User: The target is a nucleotidyltransferase domain-containing protein from Vibrio parahaemolyticus.

Target sequence: MEMEKLNLDHLPLQKALVESAYNAFVNEENVIAAVLLGSLSSGKGDRVSDADVVVFTKNNFHKNAEPCFAQSEANREIFYRLEGDHNEMAHFKKYIFNDLTSAEIHCLDLSEPFKLSKPFIILFDKDEFIN

Starting antibody Fv, numbered sequentially along each chain: VH: QVQLQQSDAELVKPGASVKISCKASGYTFTVYSMHWAKQKPEQGLEWIGYINTNNGDTKYNEKFKGKATLTADKSSSTAYMQLNSLTSEDSAVYFCKREYIPHWGQGTTLTVSS VL: DIQMTQSPASLSVSVGETVTITCRASENVSILLAWYQQKQGKSPQLLVYAGSKLADGVPSRFSGSGSGTQYSLKINSLQSEDFGSYYCQHAYSSPYTFGGGTRLEIK

Backbone model:
Amino acid sequence: MEMEKLNLDHLPLQKALVESAYNAFVNEENVIAAVLLGSLSSGKGDRVSDADVVVFTKNNFHKNAEPCFAQSEANREIFYRLEGDHNEMAHFKKYIFNDLTSAEIHCLDLSEPFKLSKPFIILFDKDEFIN
Amino acid sequence: QVQLQQSDAELVKPGASVKISCKASGYTFTVYSMHWAKQKPEQGLEWIGYINTNNGDTKYNEKFKGKATLTADKSSSTAYMQLNSLTSEDSAVYFCKREYIPHWGQGTTLTVSS
Amino acid sequence: DIQMTQSPASLSVSVGETVTITCRASENVSILLAWYQQKQGKSPQLLVYAGSKLADGVPSRFSGSGSGTQYSLKINSLQSEDFGSYYCQHAYSSPYTFGGGTRLEIK
């Protein structure tokens, strides 16, 4: 499990956001992998850093992930939420929470080409599809 | 090391039920679904269904609805398949299989004889 | 339901030849496709997963390729231990159907 390489003990609020996303998606049959992008993945994060997560799905789950989003939002007060589609195969939600932390969760269907570049941390990868 | 150990071969009479077990080791049981397949002698493979080992949700091939019932026990890391109302058409080798990355059990031979 | 059309159904070939087996899916399976080898009387064994990744311990003479709806398994320089049956299976959506199989026999 690649999550063990991620050390966010100095950023407990951001750590909780990443763990919430992990737990919301990891056990779903139609979810194959998830990665953390951005400054939190590179060790350059701070208290205002965004928890930027990409989740790879199959069987059109990107359009049916509302229970997972609801679980990731649980016990959090949302100041602002934006959702939309990057295209037919990619759905996202972006959040600012009342504690001024922020997160982005992007659900990408595996049929859509995606190139991972730069620093990222694998949260989970069930089929070693990213490695 | 991922291992799937299935229960021993069964010889049963028509109309009976059997419960085949598949004990998993070497990985986190609840993260990966358990799938089952049927193979008659000298024939191809048929997918029966899967169980989400975390919450118990199942999906079945329509051909096997009513024939097969899948369950899982998290505490023993064991998946089960019960086959009901057996006929000679149910005589086959049955495999459990983890997804993802696929790993196969050794198979359980079921013989239904009159 | 996604249908898997595997070809050829059987082959007779000699040791040292190169073999290609194909699977066509009726719908996009997004590289969620595996290839299995099955020796008579044994369980299937994983050769290739995620369309092209070799499973641990599988000789490099085996390779998988493809994307979308078209996938191939290639065996270079066939060895005597390679005879048996080969199956593809997609893992994109229920039902997770298998190809019909390819029986590889020594000529």

All structures and binding outcomes here are computational predictions, not measurements.

Is binding lower or higher after heavy-chain N52D and I101F?

Reply: Far lower, as predicted. In the starting design, heavy-chain Asn52 hydrogen-bonds to the backbone of target Asn27. Heavy-chain Ile101 shares a backbone hydrogen bond with target Lys126 and rests against Asp127 and Glu128. The new design has no reliable pose, so its contacts are unknown, and neither mutation can be singled out.

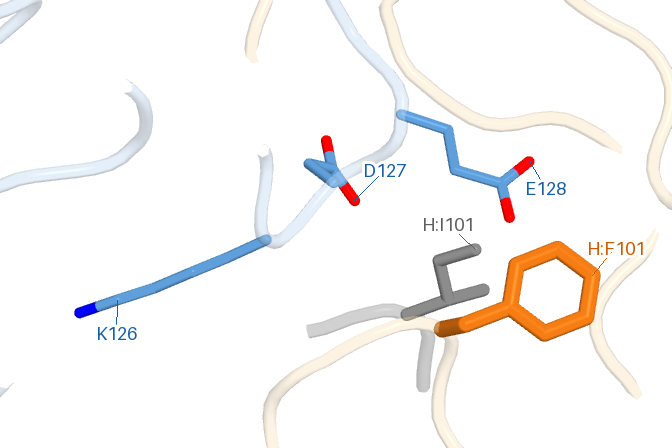
Heavy-chain I101F overlaid on the earlier pose near target Lys126, Asp127 and Glu128, with the old side chain gray, the new orange and target residues blue. Here and below, any dashes link polar atoms that lie close in one sampled model; the discussion ignores those that don't recur across predictions.

User: Explain what heavy-chain T30F does to binding.

Reply: It severely impairs predicted binding. Heavy-chain Thr30 only grazes target Asn27, yet with phenylalanine the antibody cannot be placed with confidence. That faint contact does not explain so large a loss.

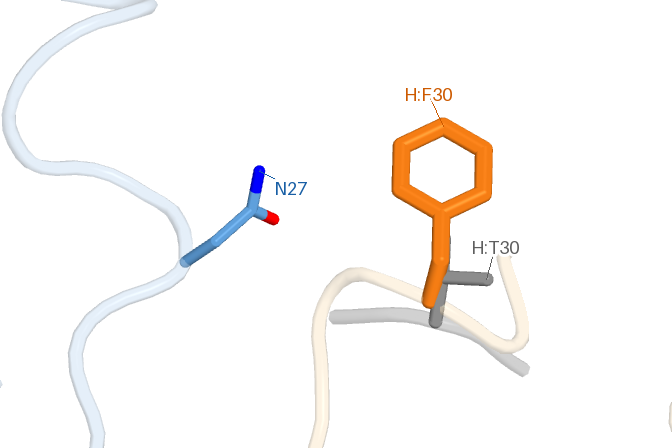
Heavy-chain T30F beside target Asn27.

User: Tell me whether heavy-chain I101N with light-chain S30L affects binding.

Reply: It seems to: predicted binding weakens greatly. Heavy-chain Ile101 lies along target Lys126 to Glu128, while light-chain Ser30 touches target Leu110 and hydrogen-bonds to the Ser111 backbone. Asparagine may give up useful nonpolar contact, or leucine may crowd its neighbors, but the mutations come together and yield no dependable pose.

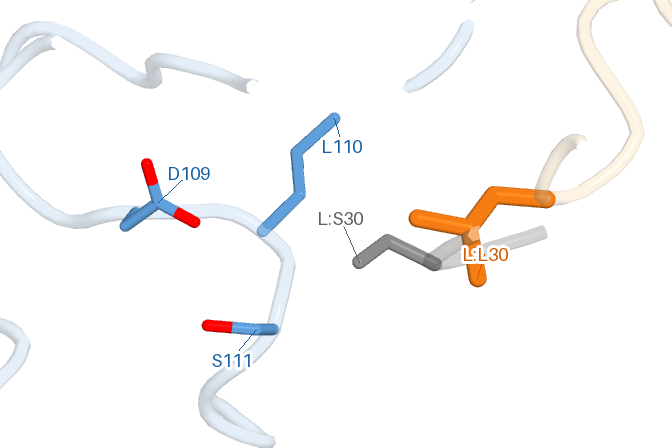
Light-chain S30L near target Asp109, Leu110 and Ser111.

User: Is binding lower or higher after light-chain S93P?

Reply: Much lower in the prediction. Light-chain Ser93 sits against target Asn59, and no convincing complex emerges with proline. Proline restricts the backbone and removes its amide hydrogen, which may distort CDR-L3 where it meets target Lys58 and Asn59.

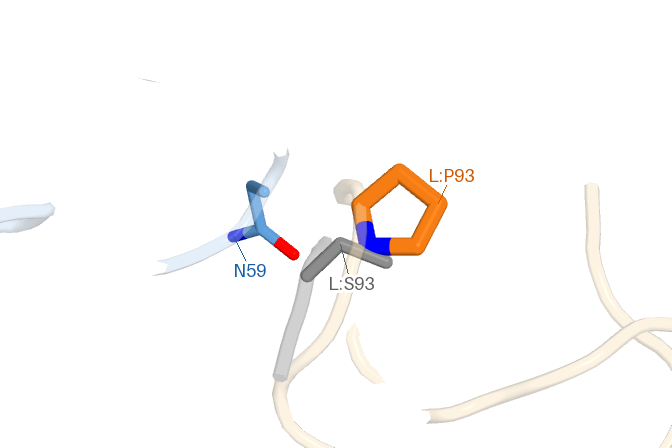
Light-chain S93P beside target Asn59.

User: Explain what light-chain Y92H and Y96H do to binding.

Reply: They are predicted to impair it severely. Light-chain Tyr92 lies against target Lys58 and Asn59, hydrogen-bonding with both and with Asp109. Light-chain Tyr96 hydrogen-bonds to target Glu29 and Lys58. The shorter histidines may fail to span this network, though the new pose is uncertain and their effects cannot be separated.

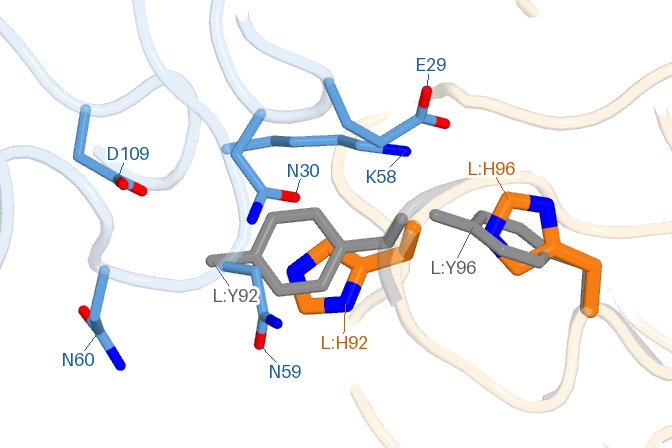
Light-chain Y92H and Y96H with target Glu29, Lys58, Asn59 and Asp109.

User: Tell me whether heavy-chain P102R with light-chain S30G affects binding.

Reply: It seems to: predicted binding improves, and this design becomes the parent sequence. Heavy-chain Pro102 has no lasting target contact, whereas arginine lies against target Asp127 and Glu128 and hydrogen-bonds with Asp127. Light-chain Gly30 gives up serine's bond to target Ser111.

Nearby in CDR-H3, heavy-chain Arg98 gains a salt bridge to target Asp127, and heavy-chain Glu99 gains one to target Lys126 while approaching the like-charged Glu29. Heavy-chain Tyr100 and Ile101 lose some contacts. Arginine plausibly suits this acidic patch, but neither mutation is tested alone here.

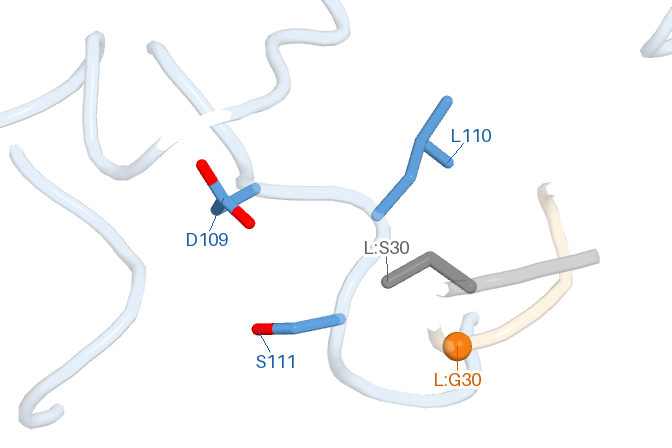
Light-chain S30G near target Asp109, Leu110 and Ser111.

User: Is binding lower or higher after light-chain I31P?

Reply: Neither; predicted binding is essentially the same. Light-chain Ile31 brushes target Leu110, Phe114 and Phe129. Proline sits more snugly against Leu110 and Phe129, but losses elsewhere, including a backbone hydrogen bond from heavy-chain Arg102 to target Asp127, may offset that. The parent sequence stays.

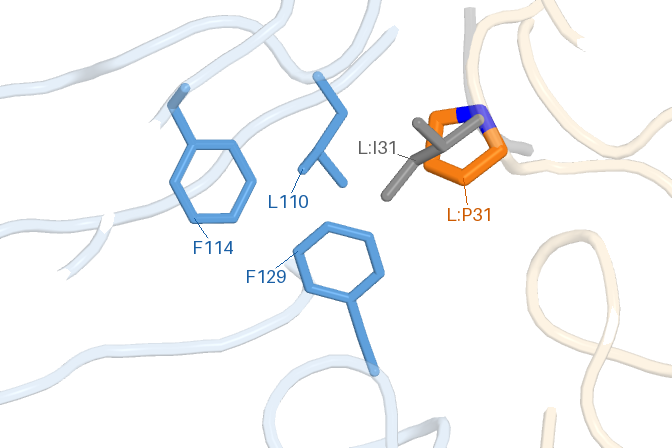
Light-chain I31P among target Leu110, Phe114 and Phe129.

User: Explain what heavy-chain I101Y does to binding.

Reply: It leaves predicted binding about unchanged and is not kept. Like isoleucine, tyrosine contacts target Phe129 and hydrogen-bonds through its backbone to Asp127, although packing against Asp127 is lost. Heavy-chain Arg102 gains a salt bridge to that aspartate. A backbone bond needs no particular side chain, which may explain the tolerance.

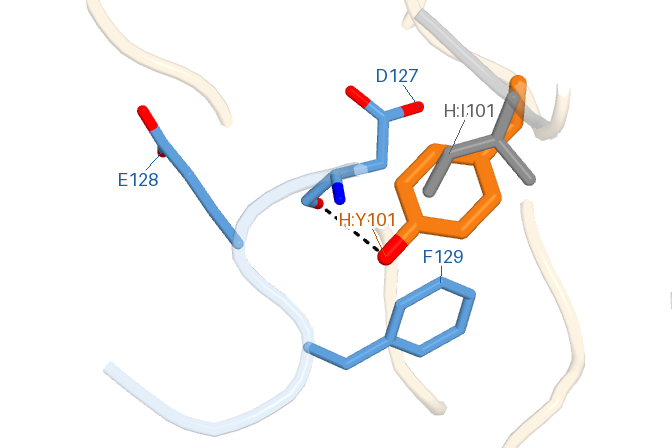
Heavy-chain I101Y with target Asp127, Glu128 and Phe129.

User: Tell me whether heavy-chain Y32E affects binding.

Reply: It seems to: modelled binding weakens. Heavy-chain Tyr32 leans on target Lys126, while glutamate finds no stable contact despite its complementary charge. The salt bridges from heavy-chain Arg98 and Glu99 to target Asp127 and Lys126 also disappear, suggesting that the ring helps hold this region together.

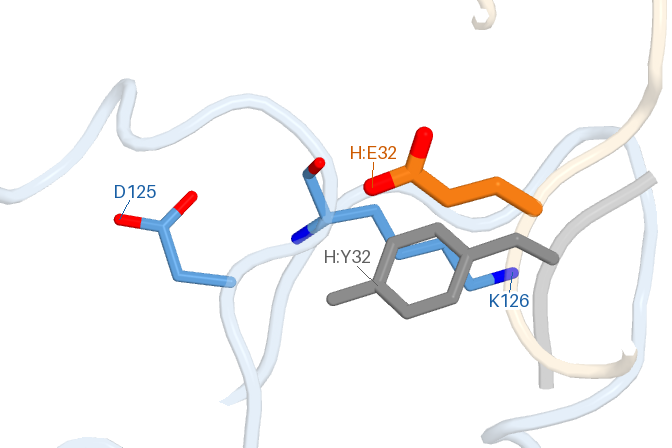
Heavy-chain Y32E near target Asp125 and Lys126.

User: Is binding lower or higher after heavy-chain R98H and Y100Q?

Reply: It is expected to be lower. Heavy-chain His98 loses arginine's salt bridge to target Asp127. Heavy-chain Tyr100 nestles among target Ile32, Lys58, Lys126 and Phe129 and hydrogen-bonds to the Glu29 backbone, whereas glutamine merely skims Asp127. Neighboring backbone bonds to Asp127 go too. Both charge and aromatic packing may matter, in unknown shares.

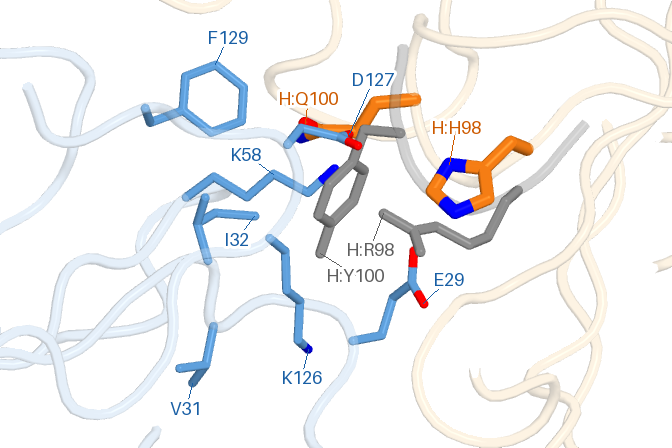
Heavy-chain R98H and Y100Q with target Glu29, Ile32, Lys58, Lys126, Asp127 and Phe129.

User: Explain what heavy-chain T30K does to binding.

Reply: It leaves computed binding essentially unchanged, so threonine stays. Both residues only graze target Asn27. Since a long, flexible lysine is tolerated, the earlier phenylalanine result may reflect its rigid ring, though the parent sequence also differs.

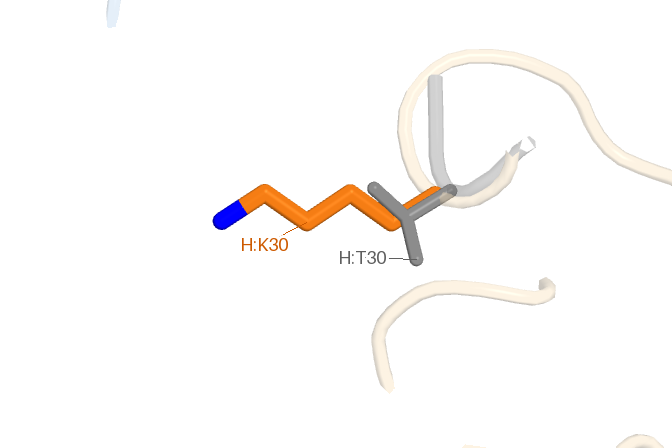
Heavy-chain T30K, with no target residue close enough to be drawn.

User: Tell me whether heavy-chain N54T affects binding.

Reply: It doesn't appear to in the prediction. Asparagine and threonine both rest against target Asn27, so either small polar side chain seems adequate at this CDR-H2 position. The mutation is not carried forward.

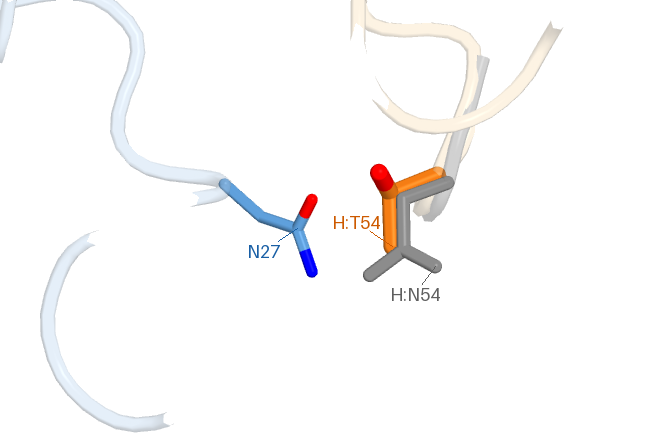
Heavy-chain N54T beside target Asn27.

User: Is binding lower or higher after heavy-chain E99S?

Reply: Predicted binding is higher, and E99S joins the parent sequence. Heavy-chain Glu99 forms a salt bridge with target Lys126 but also sits near the negative Glu29. Neutral serine only lightly touches target Glu29 and Asp127. Relief from repulsion plausibly outweighs losing the bridge and some contacts elsewhere, including hydrogen bonds to target Asn27 and Lys58.

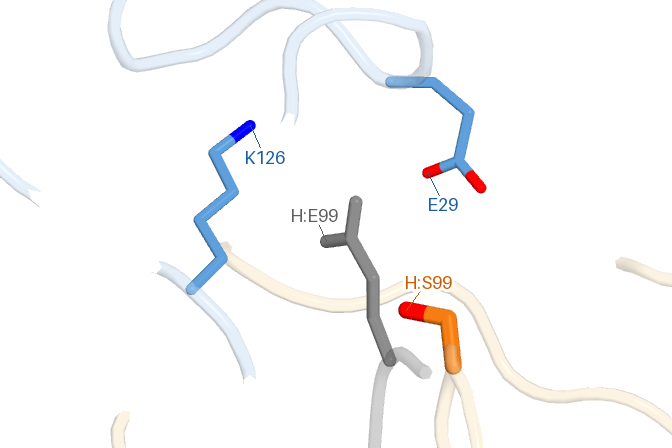
Heavy-chain E99S with target Glu29 and Lys126.

User: Explain what heavy-chain R102G does to binding.

Reply: It impairs predicted binding. In the parent sequence, heavy-chain Arg102 lies along target Asp127 and Glu128, hydrogen-bonding to the former's backbone and forming a salt bridge with the latter. Glycine keeps none of this. This single mutation suggests that the arginine side chain itself contributes, beyond simply replacing proline.

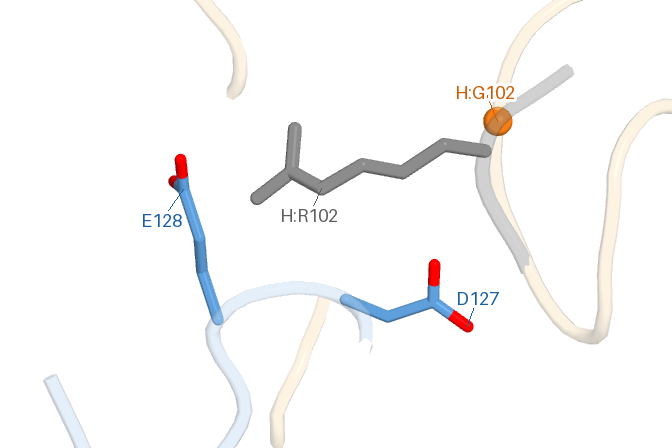
Heavy-chain R102G near target Asp127 and Glu128.

User: Tell me whether light-chain N28K affects binding.

Reply: It seems to: modelled binding improves, giving a new parent sequence. Light-chain Asn28 touches target Ser111 and hydrogen-bonds to its backbone. Lysine trades those contacts for a salt bridge with target Glu112, which its length and positive charge probably allow.

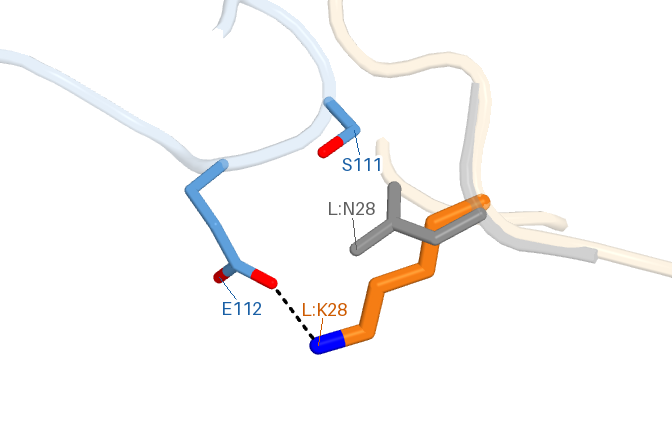
Light-chain N28K with target Ser111 and Glu112.

User: Is binding lower or higher after light-chain K28L and Y96N?

Reply: Neither; it is predicted to be about the same, and the parent sequence stays. Light-chain Leu28 loses the bridge to target Glu112 and just brushes Ser111, while light-chain Asn96 loses tyrosine's hydrogen bond to target Lys58. New contacts may compensate: heavy-chain Val31 and Tyr32 engage target Lys126, and heavy-chain His35 hydrogen-bonds to target Glu29.

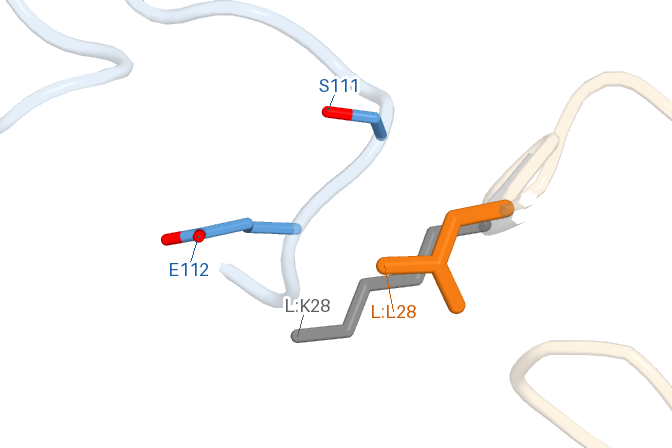
Light-chain K28L with target Ser111 and Glu112.

User: Which design is best overall, and what does this target want from a binder?

Reply: The best design carries heavy-chain E99S and P102R with light-chain N28K and S30G. It is predicted to bind far better than the start, with a confidently modelled interface.

Its sequence: VH: QVQLQQSDAELVKPGASVKISCKASGYTFTVYSMHWAKQKPEQGLEWIGYINTNNGDTKYNEKFKGKATLTADKSSSTAYMQLNSLTSEDSAVYFCKRSYIRHWGQGTTLTVSS VL: DIQMTQSPASLSVSVGETVTITCRASEKVGILLAWYQQKQGKSPQLLVYAGSKLADGVPSRFSGSGSGTQYSLKINSLQSEDFGSYYCQHAYSSPYTFGGGTRLEIK

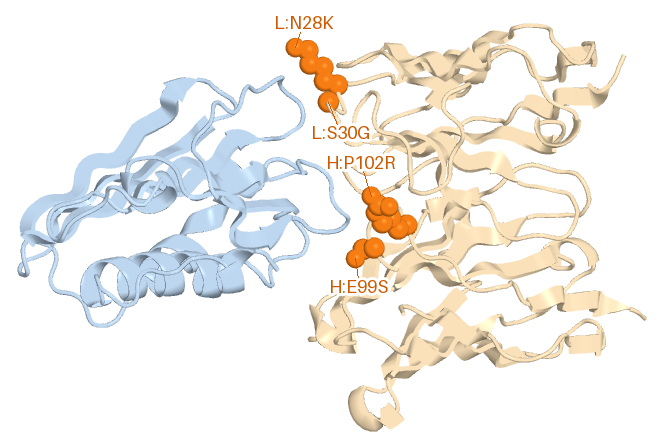
The whole final complex, with the target pale blue, the binder pale orange and side chains that differ from the start as orange spheres.

The predictions favor long, positive side chains facing the target's acidic loops: heavy-chain Arg98 at target Asp127, heavy-chain Arg102 at target Glu128, and light-chain Lys28 at target Glu112. Near target Glu29, they prefer a small neutral residue at heavy-chain position 99, even at the cost of a salt bridge.

They also favor keeping the tyrosines that carry the packing: heavy-chain Tyr32 on target Lys126, heavy-chain Tyr100 among target Ile32, Lys58 and Phe129, and light-chain Tyr92 across target Lys58, Asn59 and Asp109. Evidence for heavy-chain Arg98 and Tyr100 and light-chain Tyr92 comes only from contacts and paired mutations, as does the case for a small residue at light-chain position 30. Nonpolar light-chain Ile31 and Leu32 cover target Leu110 and Phe129, and there is some latitude at light-chain position 31 and heavy-chain positions 54 and 101.

The predictions disfavor glutamate at heavy-chain positions 32 and 99, phenylalanine at heavy-chain 30, glycine at heavy-chain 102 and proline at light-chain 93.